Side-chain swaps in a minibinder against an archaeal glycosyl transferase family 28 protein

The starting design was a 74-residue, three-helix minibinder set against a largely helical site on the glycosyl transferase family 28 C-terminal domain-containing protein from Candidatus Diapherotrites. All structures and binding changes described here came from computation, and none was measured experimentally.

Target sequence: MLSKRSLWREYFLNKLIFVTLGTHPQNFDRLLKEVDLLVEKGKIKEKVFCQIGHSSYKPKSEFARFLTLDEFNKKLSEANIVITHAGEGNIGLCKNLGKKMIVIPRRKEFGEHTNDHQLELAEVVEQKKLGLVAWDVKELGKKLEELKYFTPKKVARGKINELLEKFYNEELK

Starting binder sequence: NQEKRIERLKRRVRQLSFIIGIQMYDLGKPSAETGVMNKPLEKIVEFLNDPELFKKKSDRLEEFLDQADKISDE

Computed backbone of the complex, before any changes:
Amino acid sequence: MLSKRSLWREYFLNKLIFVTLGTHPQNFDRLLKEVDLLVEKGKIKEKVFCQIGHSSYKPKSEFARFLTLDEFNKKLSEANIVITHAGEGNIGLCKNLGKKMIVIPRRKEFGEHTNDHQLELAEVVEQKKLGLVAWDVKELGKKLEELKYFTPKKVARGKINELLEKFYNEELK
Amino acid sequence: NQEKRIERLKRRVRQLSFIIGIQMYDLGKPSAETGVMNKPLEKIVEFLNDPELFKKKSDRLEEFLDQADKISDE
């Protein structure tokens, strides 16, 4: 019995969902509640760890408010799937490490950000196929199923910088 | 009208800044060593906030943004 349970734990310990909300001072309880609901419904069977920042809602899954860089990198390395806000840092790290991600933009109307600029970043994620976007948190379960068949695309390198430098030299110097 | 156009261009510049920012993670160098790349973006922001410069250069900025979009779609 113990060895069978140890074998099952070994299989499932390699399947971590890392939920990370960034360090913004505003709540993102909406996302945490949806994750808890999906776990409760059995729609998420993987182990979940949440970095929740300043959010008031305490998820039922294991969580911390903030992680050291080493702790964050460890969770990111262990994760098969990352669920995150539309923050440049988190998206950049996930892309660099080839992690499958679902992005949920913070919204001004819910008090989650001072503006709606994260919607604009989430548009880029979707258009450039860097990850999947759940525009409504209730779509998260569906996006998790879609992510199983999703291959993230790379952002073109060097050419955008060359164009920008050309424009700068021709028009702005 | 021109205010709507300015807001749309500001949005596109923010999206480009984001794309450039996530590129730097691939290079293993956060933006500390990208002063040249930051200067062009700073000048574009000055551009969008100056009505006389915007009037002179907005078409060229939009052409640039269109070209940048095409490249990053690959």
């Amino acid at each position: 019995m113990l060895s069978k349970r140890s074998l099952w734990r070994e299989y499932f310990l390699n399947k971590l969902i890392f939920v990370t909300l960034g360090t913004h001072p505003q709540n993102f309880d909406r996302l945490l509640k949806e994750v808890d609901l999906l776990v409760e419904k059995g729609k998420i069977k993987e182990k979940v760890f949440c970095q929740i920042g300043h959010s008031s809602y305490k998820p039922k899954s294991e969580f911390a408010r903030f992680l050291t860089l080493d702790e964050f990198n460890k969770k990111l390395s262990e994760a098969n799937i990352v669920i995150t806000h539309a923050g440049e840092g988190n998206i950049g790290l996930c892309k660099n490490l080839g992690k499958k991600m679902i992005v949920i933009p913070r919204r001004k109307e819910f008090g989650e950000h001072t503006n709606d600029h994260q919607l604009e970043l989430a548009e880029v994620v979707e258009q450039k196929k860097l990850g999947l976007v759940a525009w409504d948190v209730k779509e998260l379960g569906k996006k998790l199923e879609e992510l199983k068949y999703f291959t993230p695309k790379k952002v073109a390198r060097g050419k955008i910088n060359e164009l920008l430098e050309k424009f700068y030299n021709e028009e702005l110097k | 009208n021109q205010e709507k156009r300015i807001e749309r261009l500001k949005r596109r510049v923010r999206q480009l800044s984001f794309i450039i920012g996530i590129q730097m993670y691939d290079l293993g160098k956060p933006s500390a060593e990208t002063g040249v790349m930051n200067k062009p973006l700073e000048k574009i922001v000055e551009f969008l906030n100056d009505p006389e410069l915007f009037k002179k250069k907005s078409d060229r900025l939009e052409e640039f943004l269109d070209q940048a979009d095409k490249i990053s779609d690959e």

Binder helix 1 placed F18 among the target's E88, I91, L121, V124 and V125, with R11 and R14 forming salt bridges to target E123 and E120, respectively. Helices 2 and 3 covered the target's C-terminal helix, including L163, L164, F167 and Y168. Throughout, residues numbered 88 or higher belong to the target and the rest to the binder. Each variant was built on and compared with the current lead, initially the starting design.

When R11S/L61Q was applied, contact with the target was predicted to weaken. The variant could not be placed with confidence, so its contacts were unknown. Serine is probably too short to replace the R11 salt bridge to target E123, and glutamine is a polar substitute for a leucine that had rested on F167. Either could account for the decline.

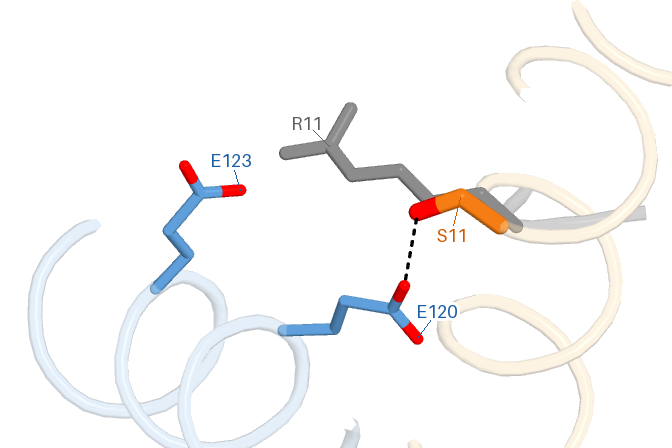
The R11S swap near target E120 and E123, with the old side chain gray, the new one orange and target residues blue. Dashes in these pictures mark polar contacts in a single prediction; the text counts only contacts that most of the models share.

The R11K/I20L variant was thought to leave the binder better able to bind, and it became the current lead. K11 preserved the salt bridge to target E123 and the packing on E120, while L20 lay against I160 as isoleucine had. Binder I19 and I71 gained packing on V155 and I160, although Q23 lost a hydrogen bond and R60 its salt bridge to E170. These conservative swaps may have adjusted the fit, but their contributions could not be separated.

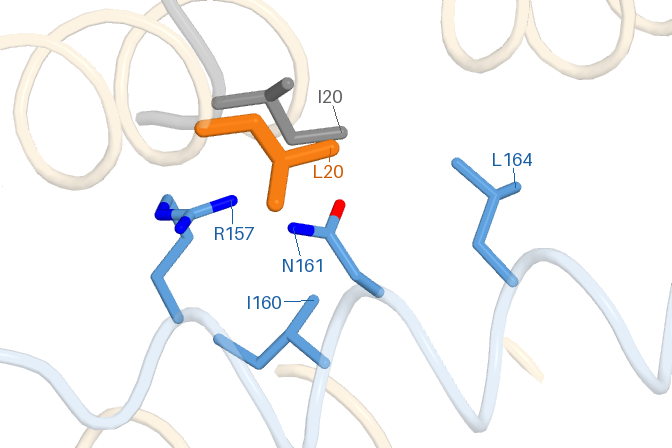
The I20L swap beside target R157, I160, N161 and L164.

The modelled interaction between the target and the M24E/A68Q/D69T variant suffered greatly, and no reliable arrangement emerged. M24 had made no steady contact, A68 had only grazed target I160 and L163, and D69 had grazed K128. Such sparse contacts did not explain the loss, although a larger polar residue at 68 may fit poorly beside those hydrophobic side chains.

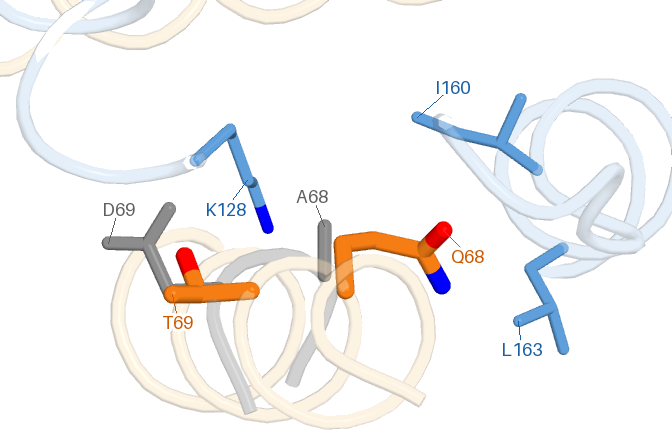
The A68Q and D69T swaps near target K128, I160 and L163.

Predicted binding with K11H/K39Y/L41W worsened sharply, and the binding mode was left uncertain. Histidine is shorter than lysine and mostly uncharged, so it would be unlikely to maintain the salt bridge to target E123. Tryptophan may also have been too bulky where L41 had met L164. K39 had only brushed Y168.

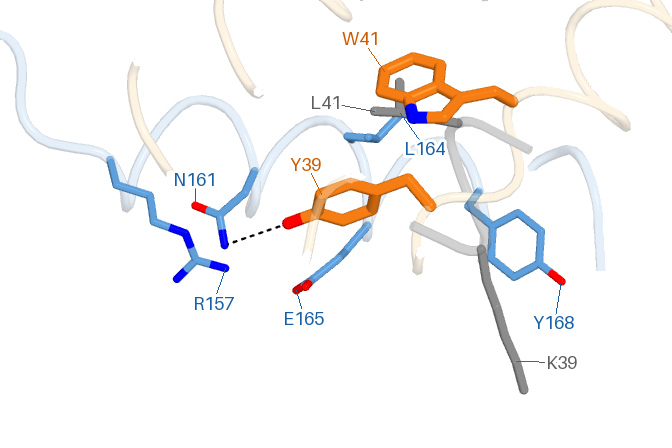
The K39Y and L41W swaps near target N161, L164, E165 and Y168.

When I22L/Q23E was applied, contact with the target was expected to persist essentially unchanged, and the swaps were not kept. Neither position had a steady contact in the current lead. L22 now touched target K95 and V155, and E23 hydrogen bonded to the backbone from G158 to N161. Backbone amides at the start of a helix suit a carboxylate, but the cost of removing its surrounding water may have offset the gain.

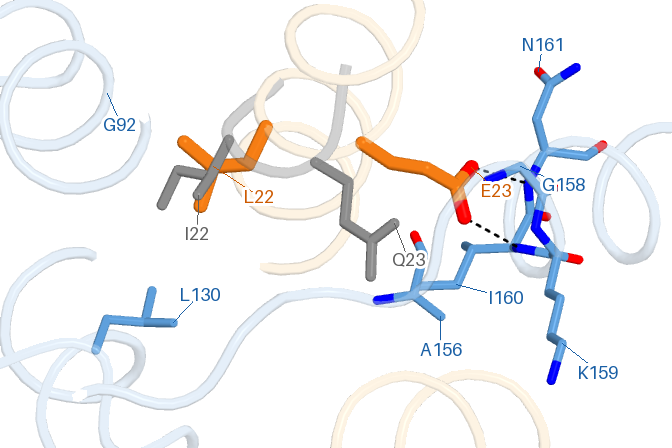
The Q23E and I22L swaps near target G92, A156 and G158 through N161.

The L20Q/A68K/D73L variant was thought to leave the binder far less able to bind, and it yielded no trustworthy complex. It replaced the leucine on target I160 with a polar residue, put a charge beside I160 and L163, and removed the acid that had paired with K128. Each swap plausibly mismatched its surroundings.

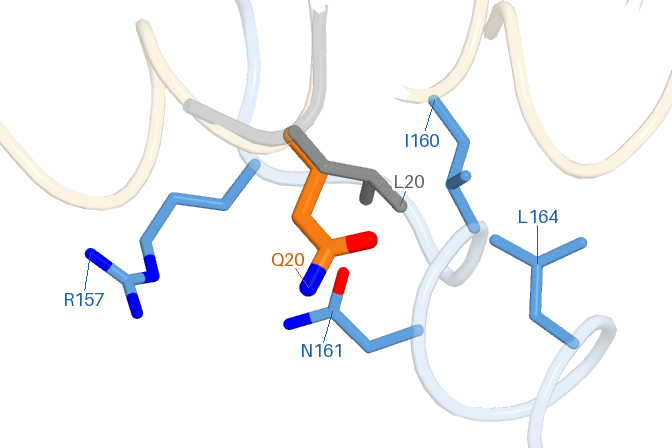
The L20Q swap beside target R157, I160, N161 and L164.

The computed interaction with the Q15H/F18V/D26Y variant suffered severely. H15 still touched target V124 but lacked the hydrogen bonds that glutamine had made to E123 and the E120 backbone. V18 retained L121 and V124 but no longer reached E88, I91 or V125. Position 26 had no steady contact before or after. An underfilled hydrophobic pocket and the missing hydrogen bonds were the likeliest causes.

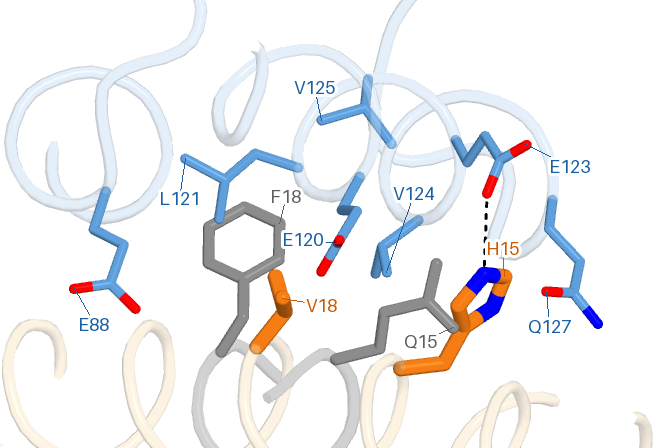
The F18V and Q15H swaps among target E88, E120, L121, E123, V124 and V125.

Binding with L20Y/K39F was predicted to worsen greatly. Y20 lay against target N161 instead of I160, and F39 packed on Y168, which lysine had scarcely reached. Binder L16 gained contacts, but P40 lost Y168, K43 lost L172 and I71 lost I160. The added rings appeared to disturb neighboring packing.

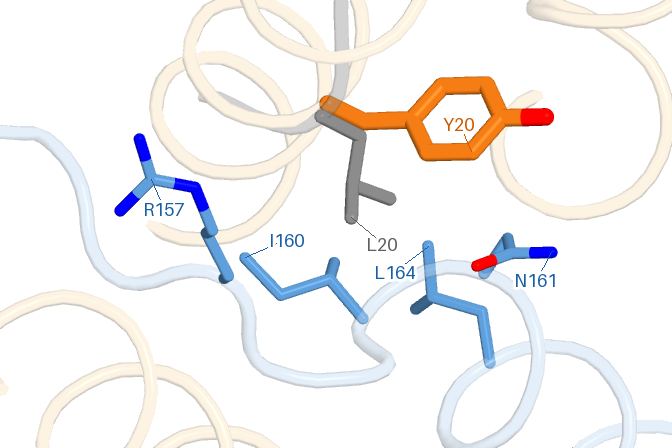
The L20Y swap near target I160, N161 and L164.

When S17Y/K57N was applied, contact with the target was expected to weaken. S17 had only skimmed target E88, and tyrosine found no stable partner. The shorter, neutral N57 gave up the salt bridge to E171, which offered the simplest explanation.

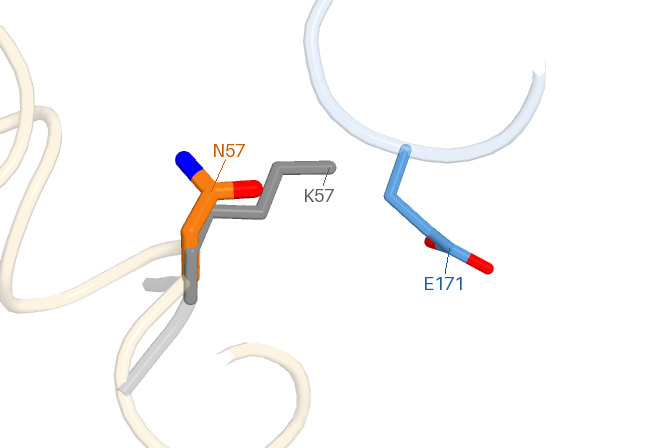
The K57N swap opposite target E171.

The I19L/A68R variant was thought to leave the binder less able to bind. L19 met the same target residues as isoleucine, namely V124, K128 and V155, and R68 remained marginal to I160 and L163. Elsewhere, binder L41 lost L164 and S72 lost K128, while Q23 and F47 regained contacts. The swapped residues' own contacts did not explain the result.

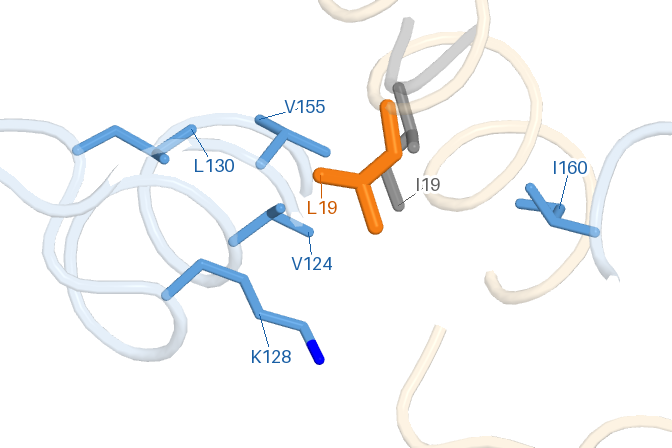
The I19L swap among target V124, K128, L130, V155 and I160.

The predicted interaction with the L27N/L41N/I44Y variant suffered badly. Position 27 remained without steady contact. N41 touched target Y168 instead of L164, and Y44 moved from F167 and L172 to L164 and Y168, while binder P40 lost both of those partners. A polar residue at 41 and a large ring at 44 may together have unsettled helix 2.

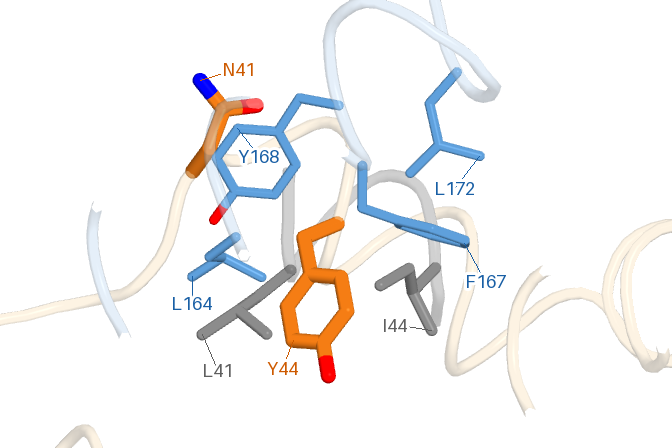
The I44Y and L41N swaps near target L164, F167, Y168 and L172.

Modelled binding with F64Y/S72W worsened. Y64 kept target L163 and F167, traded L164 for K166 and hydrogen bonded to E170. W72 extended beyond K128, the partner of serine, to L130, K153 and V155. However, binder Q15 lost its hydrogen bond to the E120 backbone, and K43 and I44 lost L172. Accommodating the tryptophan may have cost contacts elsewhere.

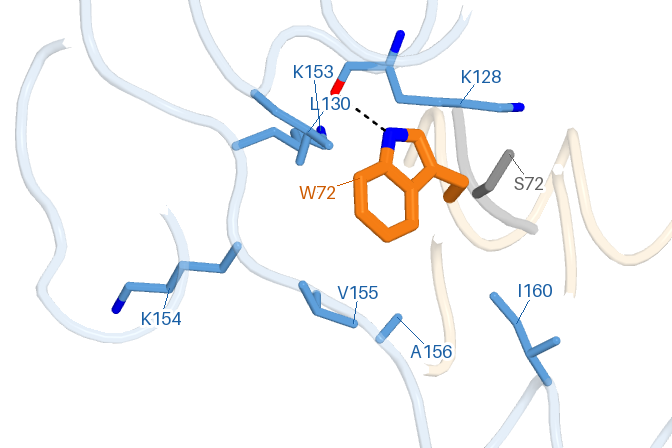
The S72W swap near target K128, L130, K153 and V155.

When I22L/P40I/F47M was applied, contact with the target was predicted to strengthen, and this variant became the current lead. L22 packed on target K95 and V155, and its backbone hydrogen bonded to K95. I40 added E165 to the proline's partners, L164 and Y168, and M47 reached L172, with which phenylalanine had no steady contact. Replacing proline may also have steadied helix 2. I22L had brought no net gain alongside Q23E, which hinted at a role for the helix 2 swaps without establishing it.

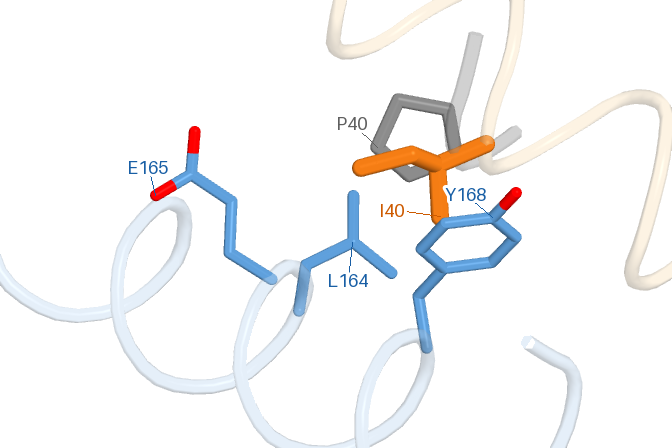
The P40I swap against target L164, E165 and Y168.

The K11R/I44F variant was thought to leave the binder less able to bind. R11 reproduced the lysine's contacts with target E120 and E123, and F44 added L164 and L172 to F167, so the contacts did not explain the decline. The variant did, however, reverse an earlier retained swap and again put a ring at 44.

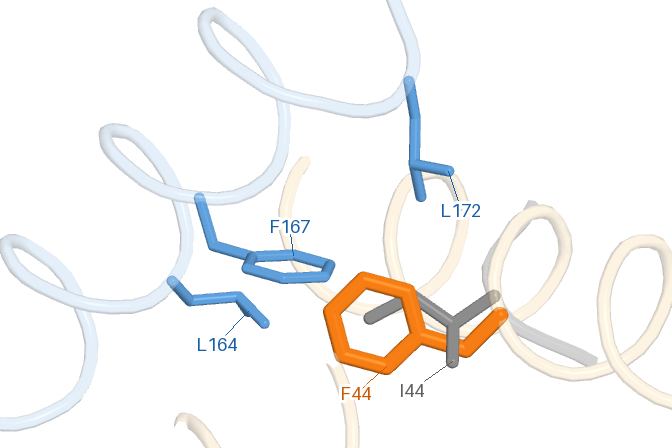
The I44F swap near target L164, F167 and L172.

The interaction with the L20G/L22Y variant was computed to suffer greatly, and the binder shifted on the target. Glycine all but abandoned the leucine's packing on target I160 and N161, while Y22 left K95 and V155 for N161. Binder Q15 and Q23 lost hydrogen bonds to E123 and A156. Removing a side chain, with glycine's added cost to helix stability, and enlarging a nearby one probably unseated helix 1.

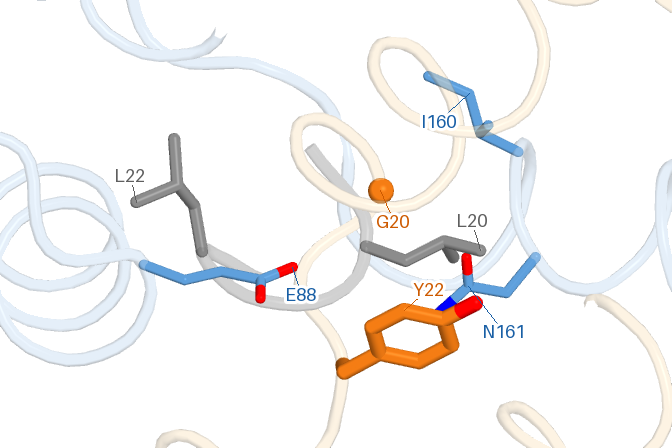
The L22Y and L20G swaps near target E88, I160 and N161, with the old binder laid onto the new pose.

Binding with Q23A/L61F was expected to worsen. A23 touched target R157 but lost the glutamine's packing on V155 and A156 and its hydrogen bond to the A156 backbone. F61 rested on F167 just as leucine had, and binder L22 lost its hydrogen bond to K95. A weaker hold on the target loop was a plausible cause.

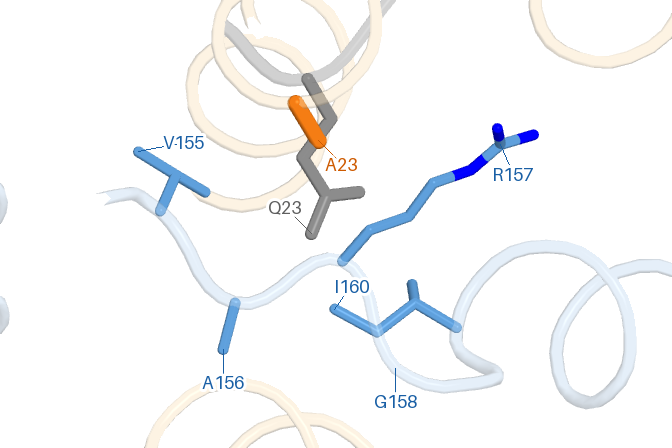
The Q23A swap beside target V155, A156, R157 and G158.

When Y25R/F64Y was applied, contact with the target was predicted to strengthen, and both swaps were kept. R25 packed on target G92, whereas tyrosine had only grazed N96. Y64 again exchanged L164 for K166, retained L163 and F167, and hydrogen bonded to E170. Binder L16, F18 and I19 gained hydrophobic contacts, though L20 lost I160 and L22 lost K95. The earlier decline with F64Y may therefore have reflected S72W, but F64Y was never assessed alone.

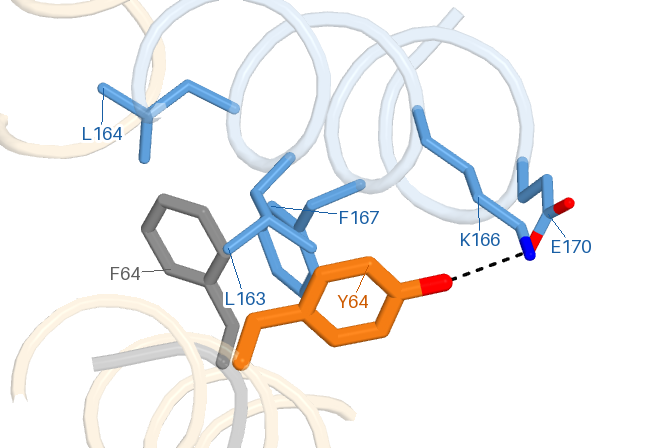
The F64Y swap among target L163, L164, K166, F167 and E170.

This variant was the best design overall, carrying R11K/I20L/I22L/Y25R/P40I/F47M/F64Y. Its interface was modelled with confidence, and its predicted binding was far better than that of the starting design.

Final binder sequence: NQEKRIERLKKRVRQLSFILGLQMRDLGKPSAETGVMNKILEKIVEMLNDPELFKKKSDRLEEYLDQADKISDE

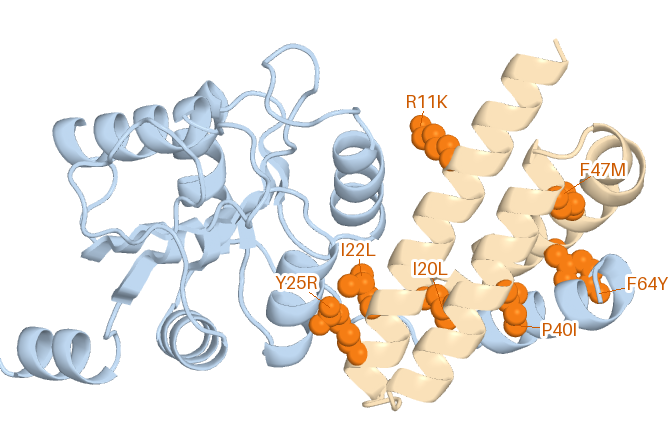
The whole final complex, with the target pale blue, the binder pale orange and side chains that differ from the start shown as orange spheres.

Because swaps were always combined, preferences at single positions remained inferences. On helix 1, the predictions favored a large hydrophobic residue, F18, against target I91, L121, V124 and V125, alongside K11, R14 and Q15 as charged or hydrogen-bonding partners for E120 and E123. They also favored medium aliphatic side chains at 19, 20 and 22, and a residue at 23 able to hydrogen bond to the backbone around target A156 and G158.

Along the target's C-terminal helix, the predictions favored moderately sized hydrophobic residues at binder positions 40, 41, 44, 47 and 61, and a ring at 64, where tyrosine could also reach E170. The best design retained salt bridges at the edges, from K57 and R60 to target E171 and from D73 to K128, and its R25 lay against G92.

Predicted binding fell in variants that shrank F18, removed the charge at 11, 57 or 73, put glycine or glutamine at 20, or replaced A68 with a long polar residue. It also fell whenever a new aromatic ring was placed at 20, 22, 39, 41, 44, 61 or 72, even when that ring added contacts. Overall, the predictions favored closely fitting hydrophobic side chains bordered by complementary polar groups over added bulk.